Client: The target is a nucleotidyltransferase domain-containing protein from Gammaproteobacteria: MSISHSQSTAETSSANLALARQIIFDKFKGYSVQVYLFGSHARGNARPTSDIDVGILPAEPLPIGLLAEVRDALFESTIPVNIDLVNLSQTDESFKQHILQEAIVWFD

The starting binder is a nanobody: EVQLLESGGGEVQPGGSLRLSCAASGFTVSSYYMSWYRQAPGKQREWVSTILLRGSTYYAESVKGRFTISRDNAKNTLYLQMSSLRAEDTAVYYCAAQDPDDTDPGGANYWGQGTLVTVKP

Predicted starting complex, target first:
Amino acid sequence: MSISHSQSTAETSSANLALARQIIFDKFKGYSVQVYLFGSHARGNARPTSDIDVGILPAEPLPIGLLAEVRDALFESTIPVNIDLVNLSQTDESFKQHILQEAIVWFD
Amino acid sequence: EVQLLESGGGEVQPGGSLRLSCAASGFTVSSYYMSWYRQAPGKQREWVSTILLRGSTYYAESVKGRFTISRDNAKNTLYLQMSSLRAEDTAVYYCAAQDPDDTDPGGANYWGQGTLVTVKP
């Protein structure tokens, strides 16, 4: 079945989001971490090439190096767009609150 | 070893424009969360704008649509293009950098010395 450019674009973005979510979920197994999608994908105006912006709020400080490991896993994946993984507990409170106003919960 | 040097501040009439620059050394601007903050006399420092590692941009509501953050990786420089300036934009503007892998709380790791923007009455 032939998929139109707009349907193919939406399905490709959905697949990228799903894979990113799964990788992040797997890497944070055993940790209490809230995970949010934000940015253009959360606002509903992303393009197929738009970055995926993901925010996390750990319940406790994460081990040194874990964020780098998660970023490496996302980089080595088949996801063809850039992914920013942001620890919101380490950001300025104004920026964090701005992000959380638009964010979509991925898991908690 | 890490330095952030702001420039481009000055006096401007209401409705005017300025471009602030922040020359970075000791690290690559595309590898850090880069931000602008501002502080008016007698007020708390306030977040203005952030550019993430891959170029996504975010703005405080008070400046959205009037200010544009950008960077030039070849010059290792962060910019803030300000337009439609208002009296409430009068402040010292600071460039700030945060290592995305830093586990310490509290936001930016490195700060510039600031550049003054004055919007005349």

Where does it sit?

Consultant: Numbering each chain sequentially, its CDR2 and nearby framework cover a hydrophobic patch of target Phe38, Val86, Phe95 and Ile99, bordered by acidic Asp51, Asp53 and Asp84. CDR1 and CDR3 reach target Arg71, and CDR3 also meets Gln90. All structures and binding effects here are predictions, with no binder made or assayed.

Client: What happens on mutating the binder's tyrosine 59 to glutamine, in CDR2?

Consultant: The mutation is predicted to be tolerated. Either residue only grazes target His98, so there seems little to gain or lose. The starting design remains the running best.

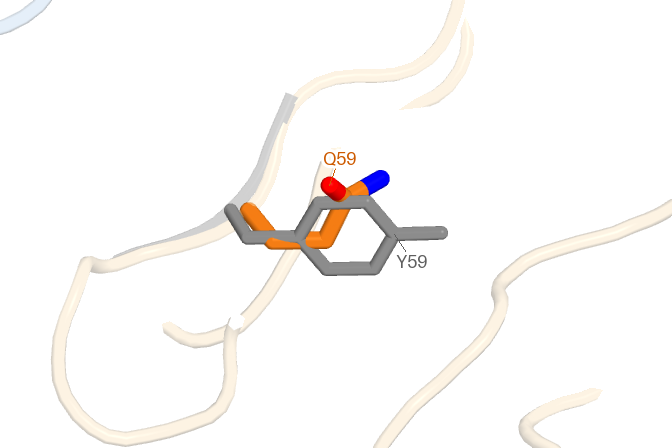
Tyrosine 59 to glutamine, with the old side chain gray and the new orange; target residues, blue in close-ups, are too distant to appear. The close-ups each come from a single predicted structure, whose polar contacts are dashed; the text goes by what most predictions agree on, which may be fewer bonds.

Client: And glycine 107 to alanine, in CDR3?

Consultant: Computed binding is about level, so glycine stays. Both residues just brush target Gln90. Binder Thr103 gains packing against target Leu62, without evident benefit.

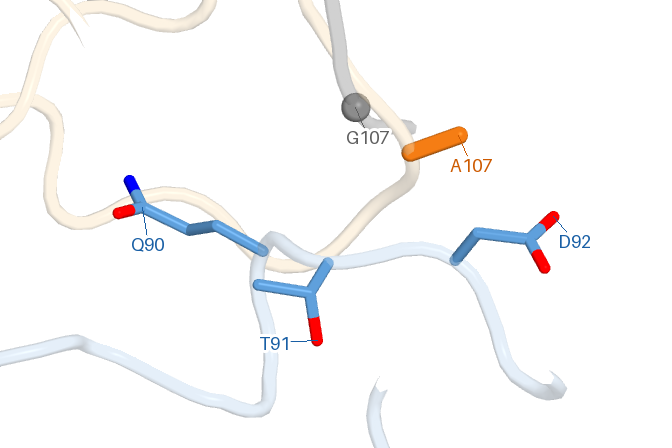
Glycine 107 to alanine, with target Gln90, Thr91 and Asp92.

Client: What about tyrosine 58 to methionine, in CDR2?

Consultant: Predicted binding is weaker. The tyrosine lies against target Phe38, Gly39, Phe95 and Ile99 and hydrogen-bonds to Asp53. The mutant cannot be placed reliably, but flexible methionine presumably replaces neither the broad ring nor its hydroxyl.

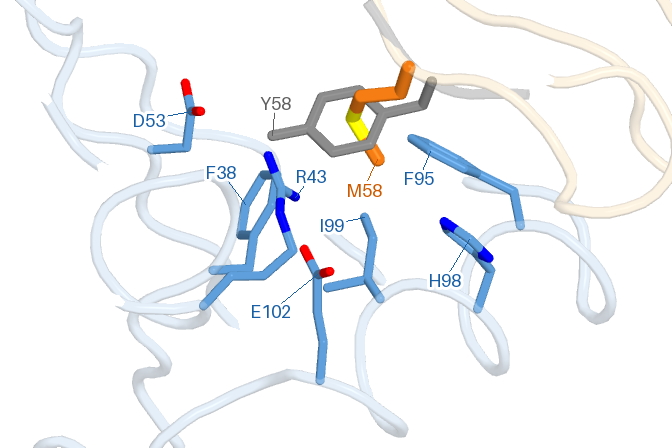
Tyrosine 58 to methionine, with target Phe38, Asp53, Phe95 and Ile99.

Client: Suppose tyrosine 33 to proline, in CDR1, comes with tyrosine 58 to phenylalanine?

Consultant: Predicted affinity is far lower, and no dependable pose emerges. Binder Tyr33 normally rests on target Val86 and hydrogen-bonds to Arg71 and the Leu85 backbone. Proline removes that aromatic ring and may distort the loop, while Phe58 lacks the hydroxyl for target Asp53. Their effects cannot be separated.

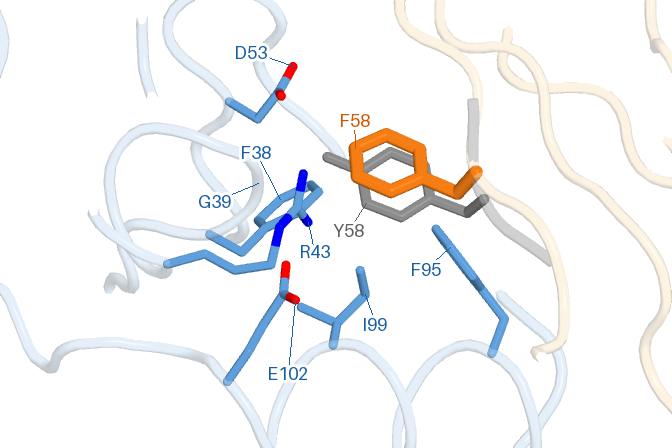
Tyrosine 58 to phenylalanine, with target Phe38, Asp53 and Phe95.

Client: How does arginine 54 to serine fare, in CDR2?

Consultant: The modelled interface improves, making this mutant the running best. Arginine packs against target Asn82 and Asp84. Serine keeps the backbone hydrogen bond to Asp84, nestles against Asp51 and adds side-chain hydrogen bonds to both. A short hydroxyl apparently fits these carboxylates better than a long, positive side chain.

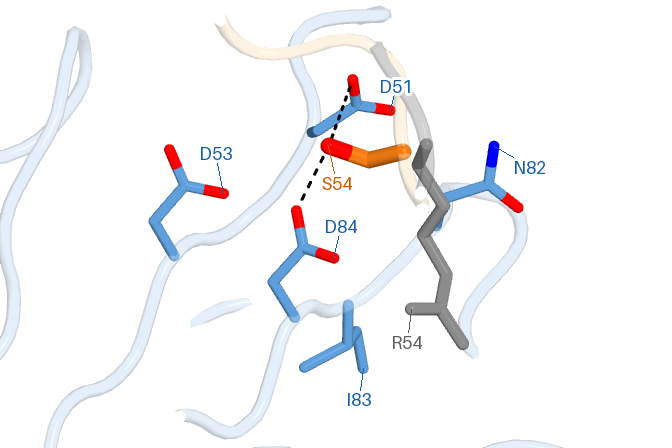
Arginine 54 to serine, with target Asp51, Asn82 and Asp84.

Client: On that background, what does tyrosine 58 to lysine do?

Consultant: Computed binding goes down sharply, leaving the pose uncertain. Lysine might seem a partner for target Asp53, but it would probably put a charge where the ring meets Phe38, Phe95 and Ile99.

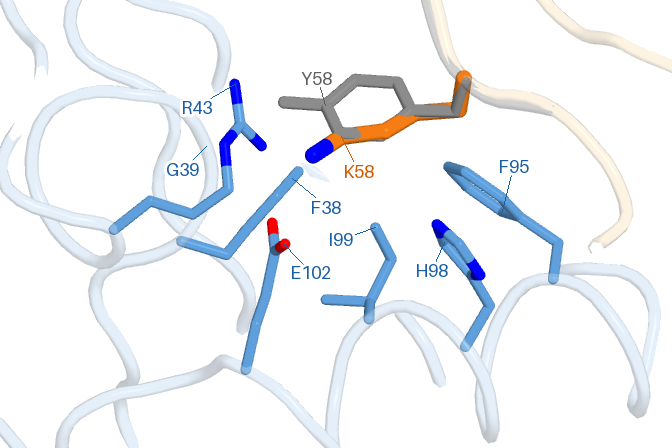
Tyrosine 58 to lysine, overlaid on the earlier pose, with target Phe38, Phe95 and Ile99.

Client: And aspartate 101 to glutamate, in CDR3?

Consultant: Predicted affinity is essentially unchanged. Both acids form a salt bridge with target Arg71, which seems to accommodate the extra length. The running best keeps aspartate.

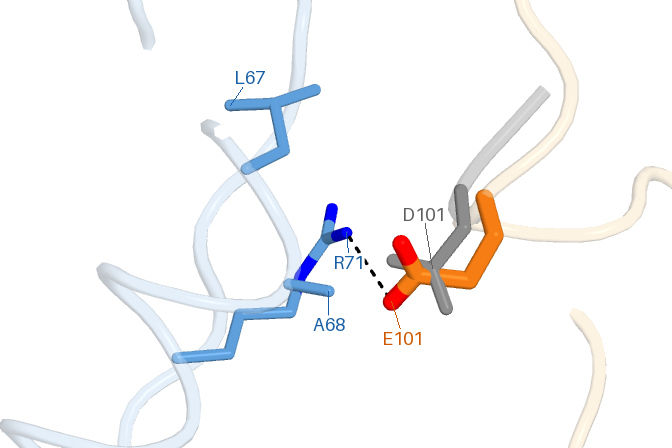
Aspartate 101 to glutamate, with target Leu67, Ala68 and Arg71.

Client: What about serine 54 to glutamate together with aspartate 101 to leucine?

Consultant: The pair is predicted to be very damaging. Without a trustworthy pose, I can only infer why: glutamate brings negative charge to serine's partners, target Asp51 and Asp84, and leucine cannot form the salt bridge with Arg71. Either or both could be responsible.

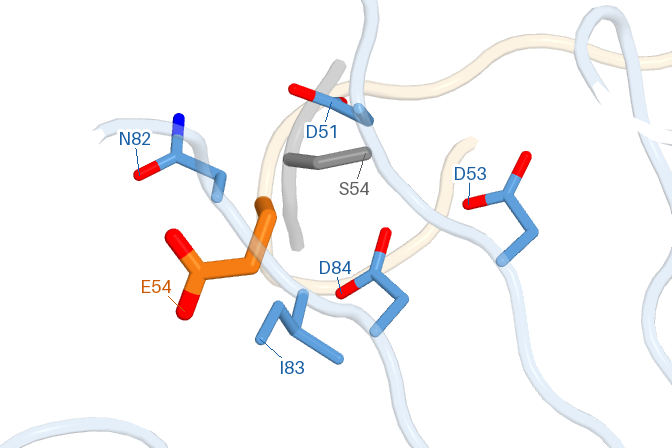
Serine 54 to glutamate, with target Asp51, Asp53 and Asp84.

Client: How about tyrosine 58 to asparagine?

Consultant: Predicted binding is much weaker, and the mutant's placement is unresolved. Asparagine can hydrogen-bond, but is probably too short and polar to cover target Phe38, Phe95 and Ile99 while reaching Asp53.

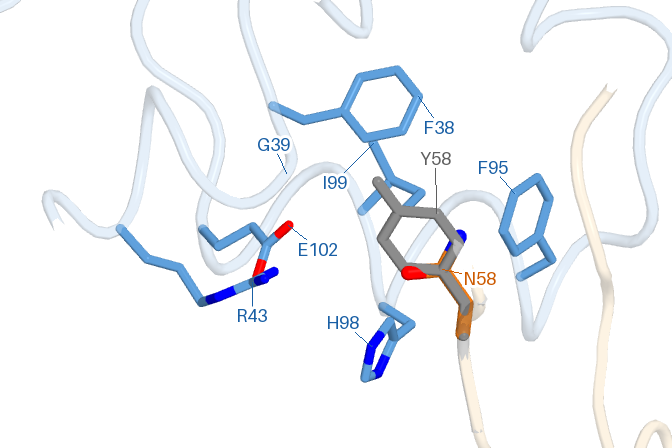
Tyrosine 58 to asparagine, overlaid on the earlier pose, with target Phe38, Phe95 and Ile99.

Client: What comes of aspartate 102 to threonine, in CDR3?

Consultant: Computed binding goes up, and Thr102 joins Ser54 in the running best. Both residues hydrogen-bond to target Gln90 through their backbone, so the contacts do not explain the gain.

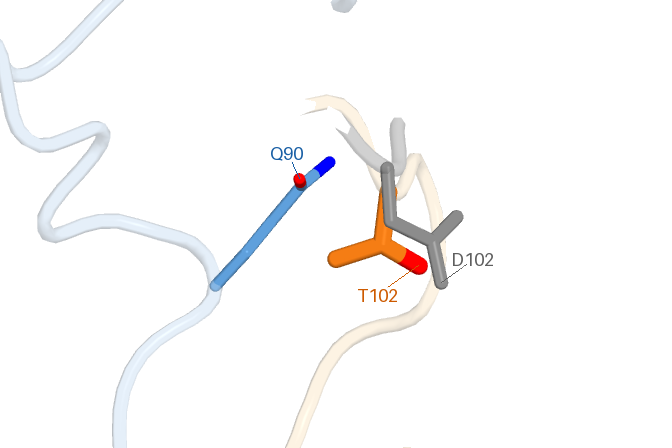
Aspartate 102 to threonine, with target Gln90.

Client: And next door, aspartate 101 to glutamine?

Consultant: The modelled interface deteriorates. The salt bridge with target Arg71 disappears, and glutamine merely skims Ala68. CDR2 contacts shift too: binder Ser54 and Ser56 lose their hydrogen bonds to target Asp51, though Ser54 gains one to Asp53. Since glutamate is tolerated, negative charge is probably what matters here.

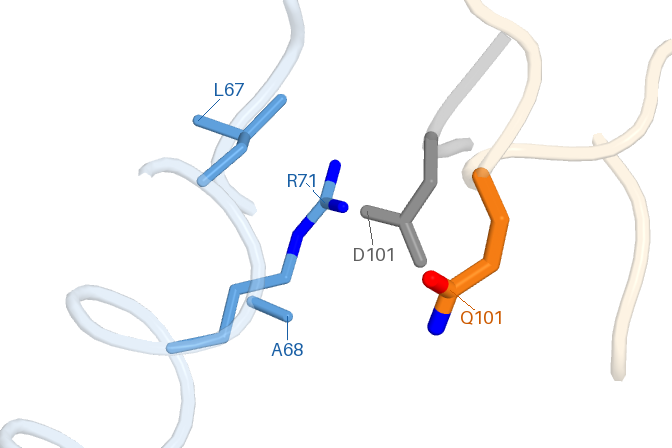
Aspartate 101 to glutamine, with target Leu67, Ala68 and Arg71.

Client: What does tyrosine 33 to tryptophan do?

Consultant: It leaves predicted affinity far lower. Tryptophan still rests on target Val86, but trades the hydrogen bonds with Arg71 and Leu85 for one with Asp84. Despite some new packing nearby, binder Leu52 leaves target Asp84 and Val86, and binder Ser54 loses its bond to Asp51. The larger ring may be crowding CDR2.

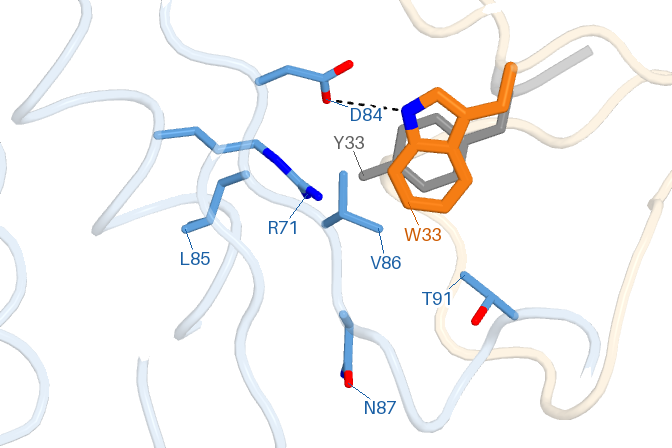
Tyrosine 33 to tryptophan, with target Arg71, Asp84, Leu85 and Val86.

Client: And glycine 107 to serine?

Consultant: This mutation is predicted to be damaging. In the current running best, Gly107 shares a backbone-to-backbone hydrogen bond with target Gln90. Serine makes no lasting contact, and binder Thr102 also loses its bond to Gln90.

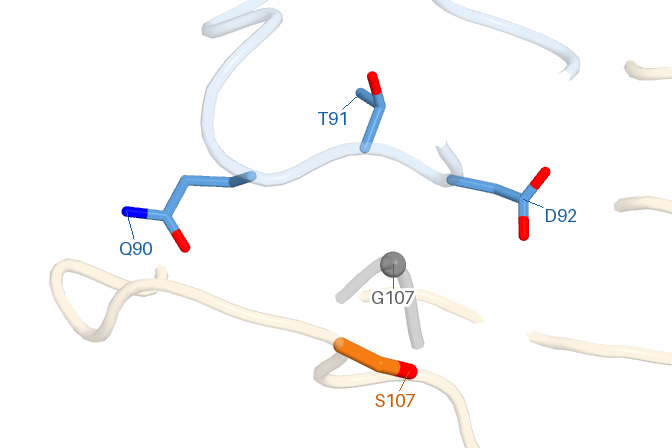
Glycine 107 to serine, with target Gln90, Thr91 and Asp92.

Client: What about serine 54 to arginine, restoring the original residue?

Consultant: Computed binding goes down. Arginine resumes packing against target Asn82 and Asp84 and keeps the backbone bond, but serine's side-chain bonds to Asp51 and Asp84 are gone. That supports the hydroxyl's value.

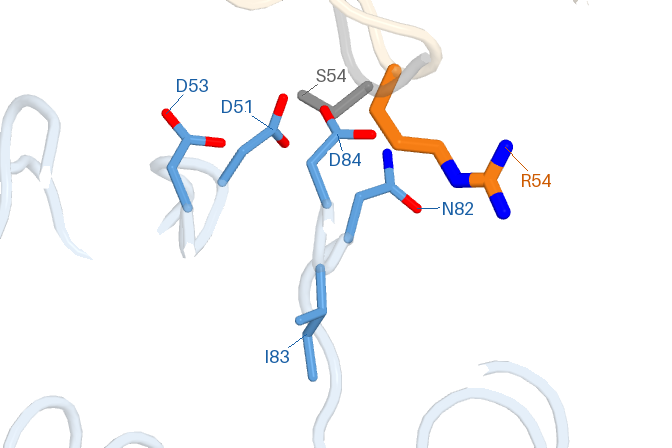
Serine 54 to arginine, with target Asp51, Asn82 and Asp84.

Client: How does glycine 107 to asparagine fare?

Consultant: Predicted binding is weaker. As with serine, binder residues 107 and 102 both lose their bonds to target Gln90. This loop arrangement may need glycine's small size or flexibility; alanine's neutral result comes from a design lacking the Gly107 bond.

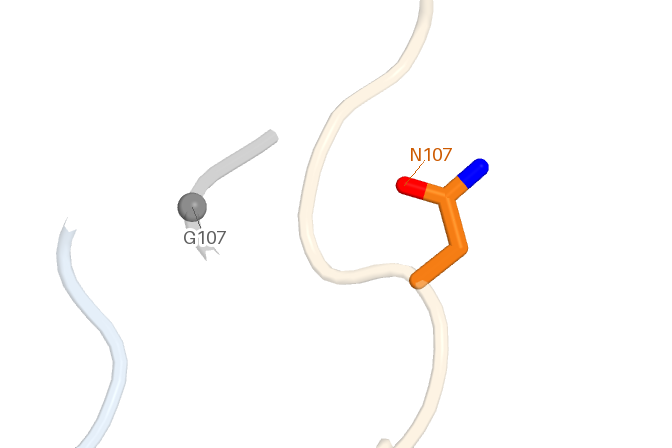
Glycine 107 to asparagine, with the old binder overlaid on the new pose and no target residue near enough to show.

Client: And leucine 52 to tyrosine, in CDR2?

Consultant: The modelled interface deteriorates severely, with no convincing pose. Leucine fits against target Phe38, Asp84 and Val86, where a longer, rigid ring plausibly lacks room.

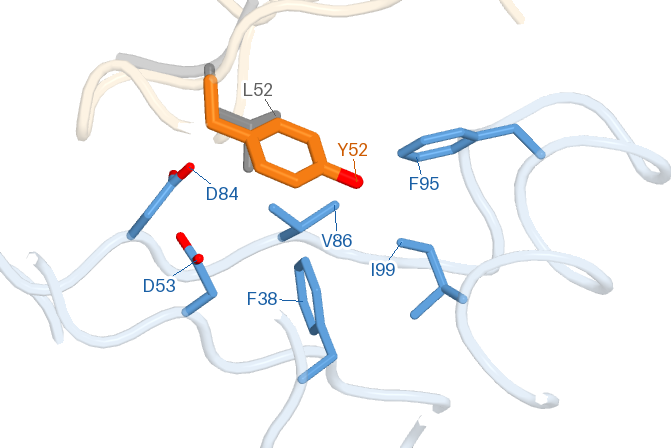
Leucine 52 to tyrosine, with target Phe38, Asp84 and Val86.

Client: What about serine 56 to asparagine, in the same loop?

Consultant: Predicted affinity is lower. Serine hydrogen-bonds to target Asp51 and Asp53, whereas asparagine bonds and packs only with Asp53. Binder Ser54 loses its bond to Asp51 too, suggesting that added bulk disturbs the shared network.

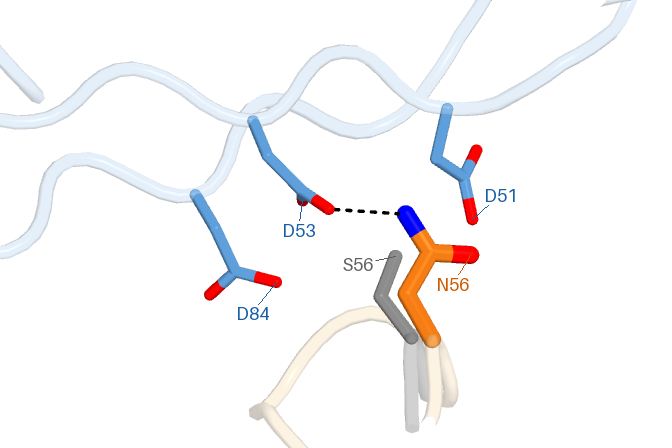
Serine 56 to asparagine, with target Asp51, Asp53 and Asp84.

Client: Suppose tyrosine 33 to phenylalanine comes with a CDR3 mutation, aspartate 104 to serine?

Consultant: Together they are predicted to be advantageous, and both enter the running best. Phenylalanine keeps the packing on target Val86 but gives up the hydrogen bonds to Arg71 and Leu85. Binder residue 104 only grazes target Gln90 either way, while Thr102 and Thr103 lose their backbone bonds to it. These contacts do not account for the gain, and neither mutation can be credited alone.

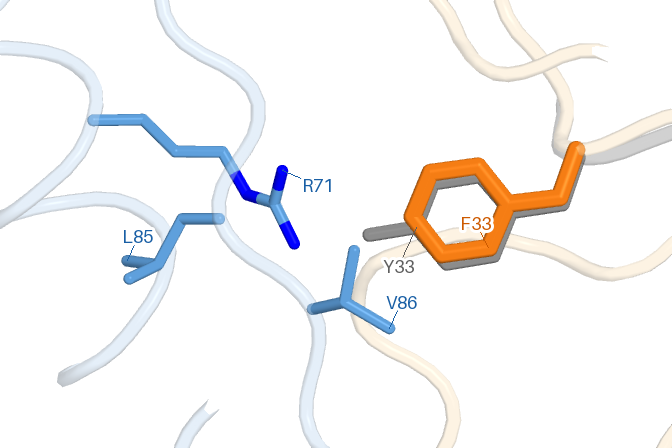
Tyrosine 33 to phenylalanine, with target Arg71, Leu85 and Val86.

Client: Which design is best overall?

Consultant: The one combining tyrosine 33 to phenylalanine, arginine 54 to serine, aspartate 102 to threonine and aspartate 104 to serine. Its interface is confidently modelled, and predicted binding is far stronger than at the start.

Its sequence is: EVQLLESGGGEVQPGGSLRLSCAASGFTVSSYFMSWYRQAPGKQREWVSTILLSGSTYYAESVKGRFTISRDNAKNTLYLQMSSLRAEDTAVYYCAAQDPDTTSPGGANYWGQGTLVTVKP

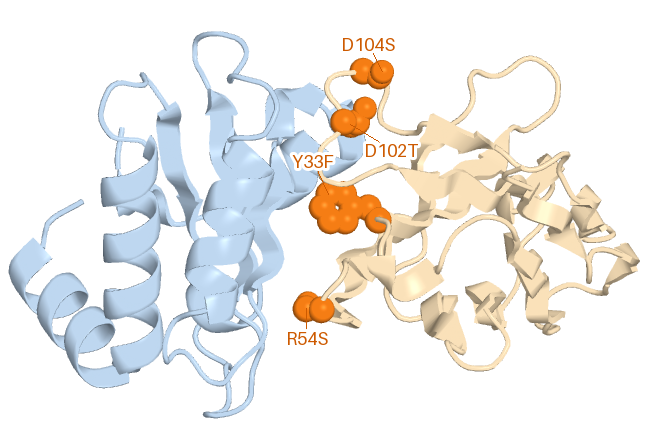
The whole final complex, with the target pale blue, the binder pale orange and side chains differing from the start as orange spheres.

Client: So what does this target want from a binder?

Consultant: The predictions favor a closely fitted hydrophobic center. Binder Tyr58 covers target Phe38, Phe95 and Ile99 while bonding to Asp53, and binder Leu52 and Phe33 meet Val86. Framework Trp47 and Tyr37 add packing, though no mutant probes them.

At the acidic rim, the predictions favor small hydroxyls, binder Ser54 and Ser56. In CDR3 they favor an acid at 101 for target Arg71 and glycine at 107 for the backbone of target Gln90. Binder Thr102 is preferred too, as is Ser104 paired with Phe33, for unclear reasons.

They argue against replacing Tyr58 with a nonaromatic residue, putting larger rings at 33 or 52, lengthening the side chains at 54 or 56, neutralizing 101, or placing serine or asparagine at 107.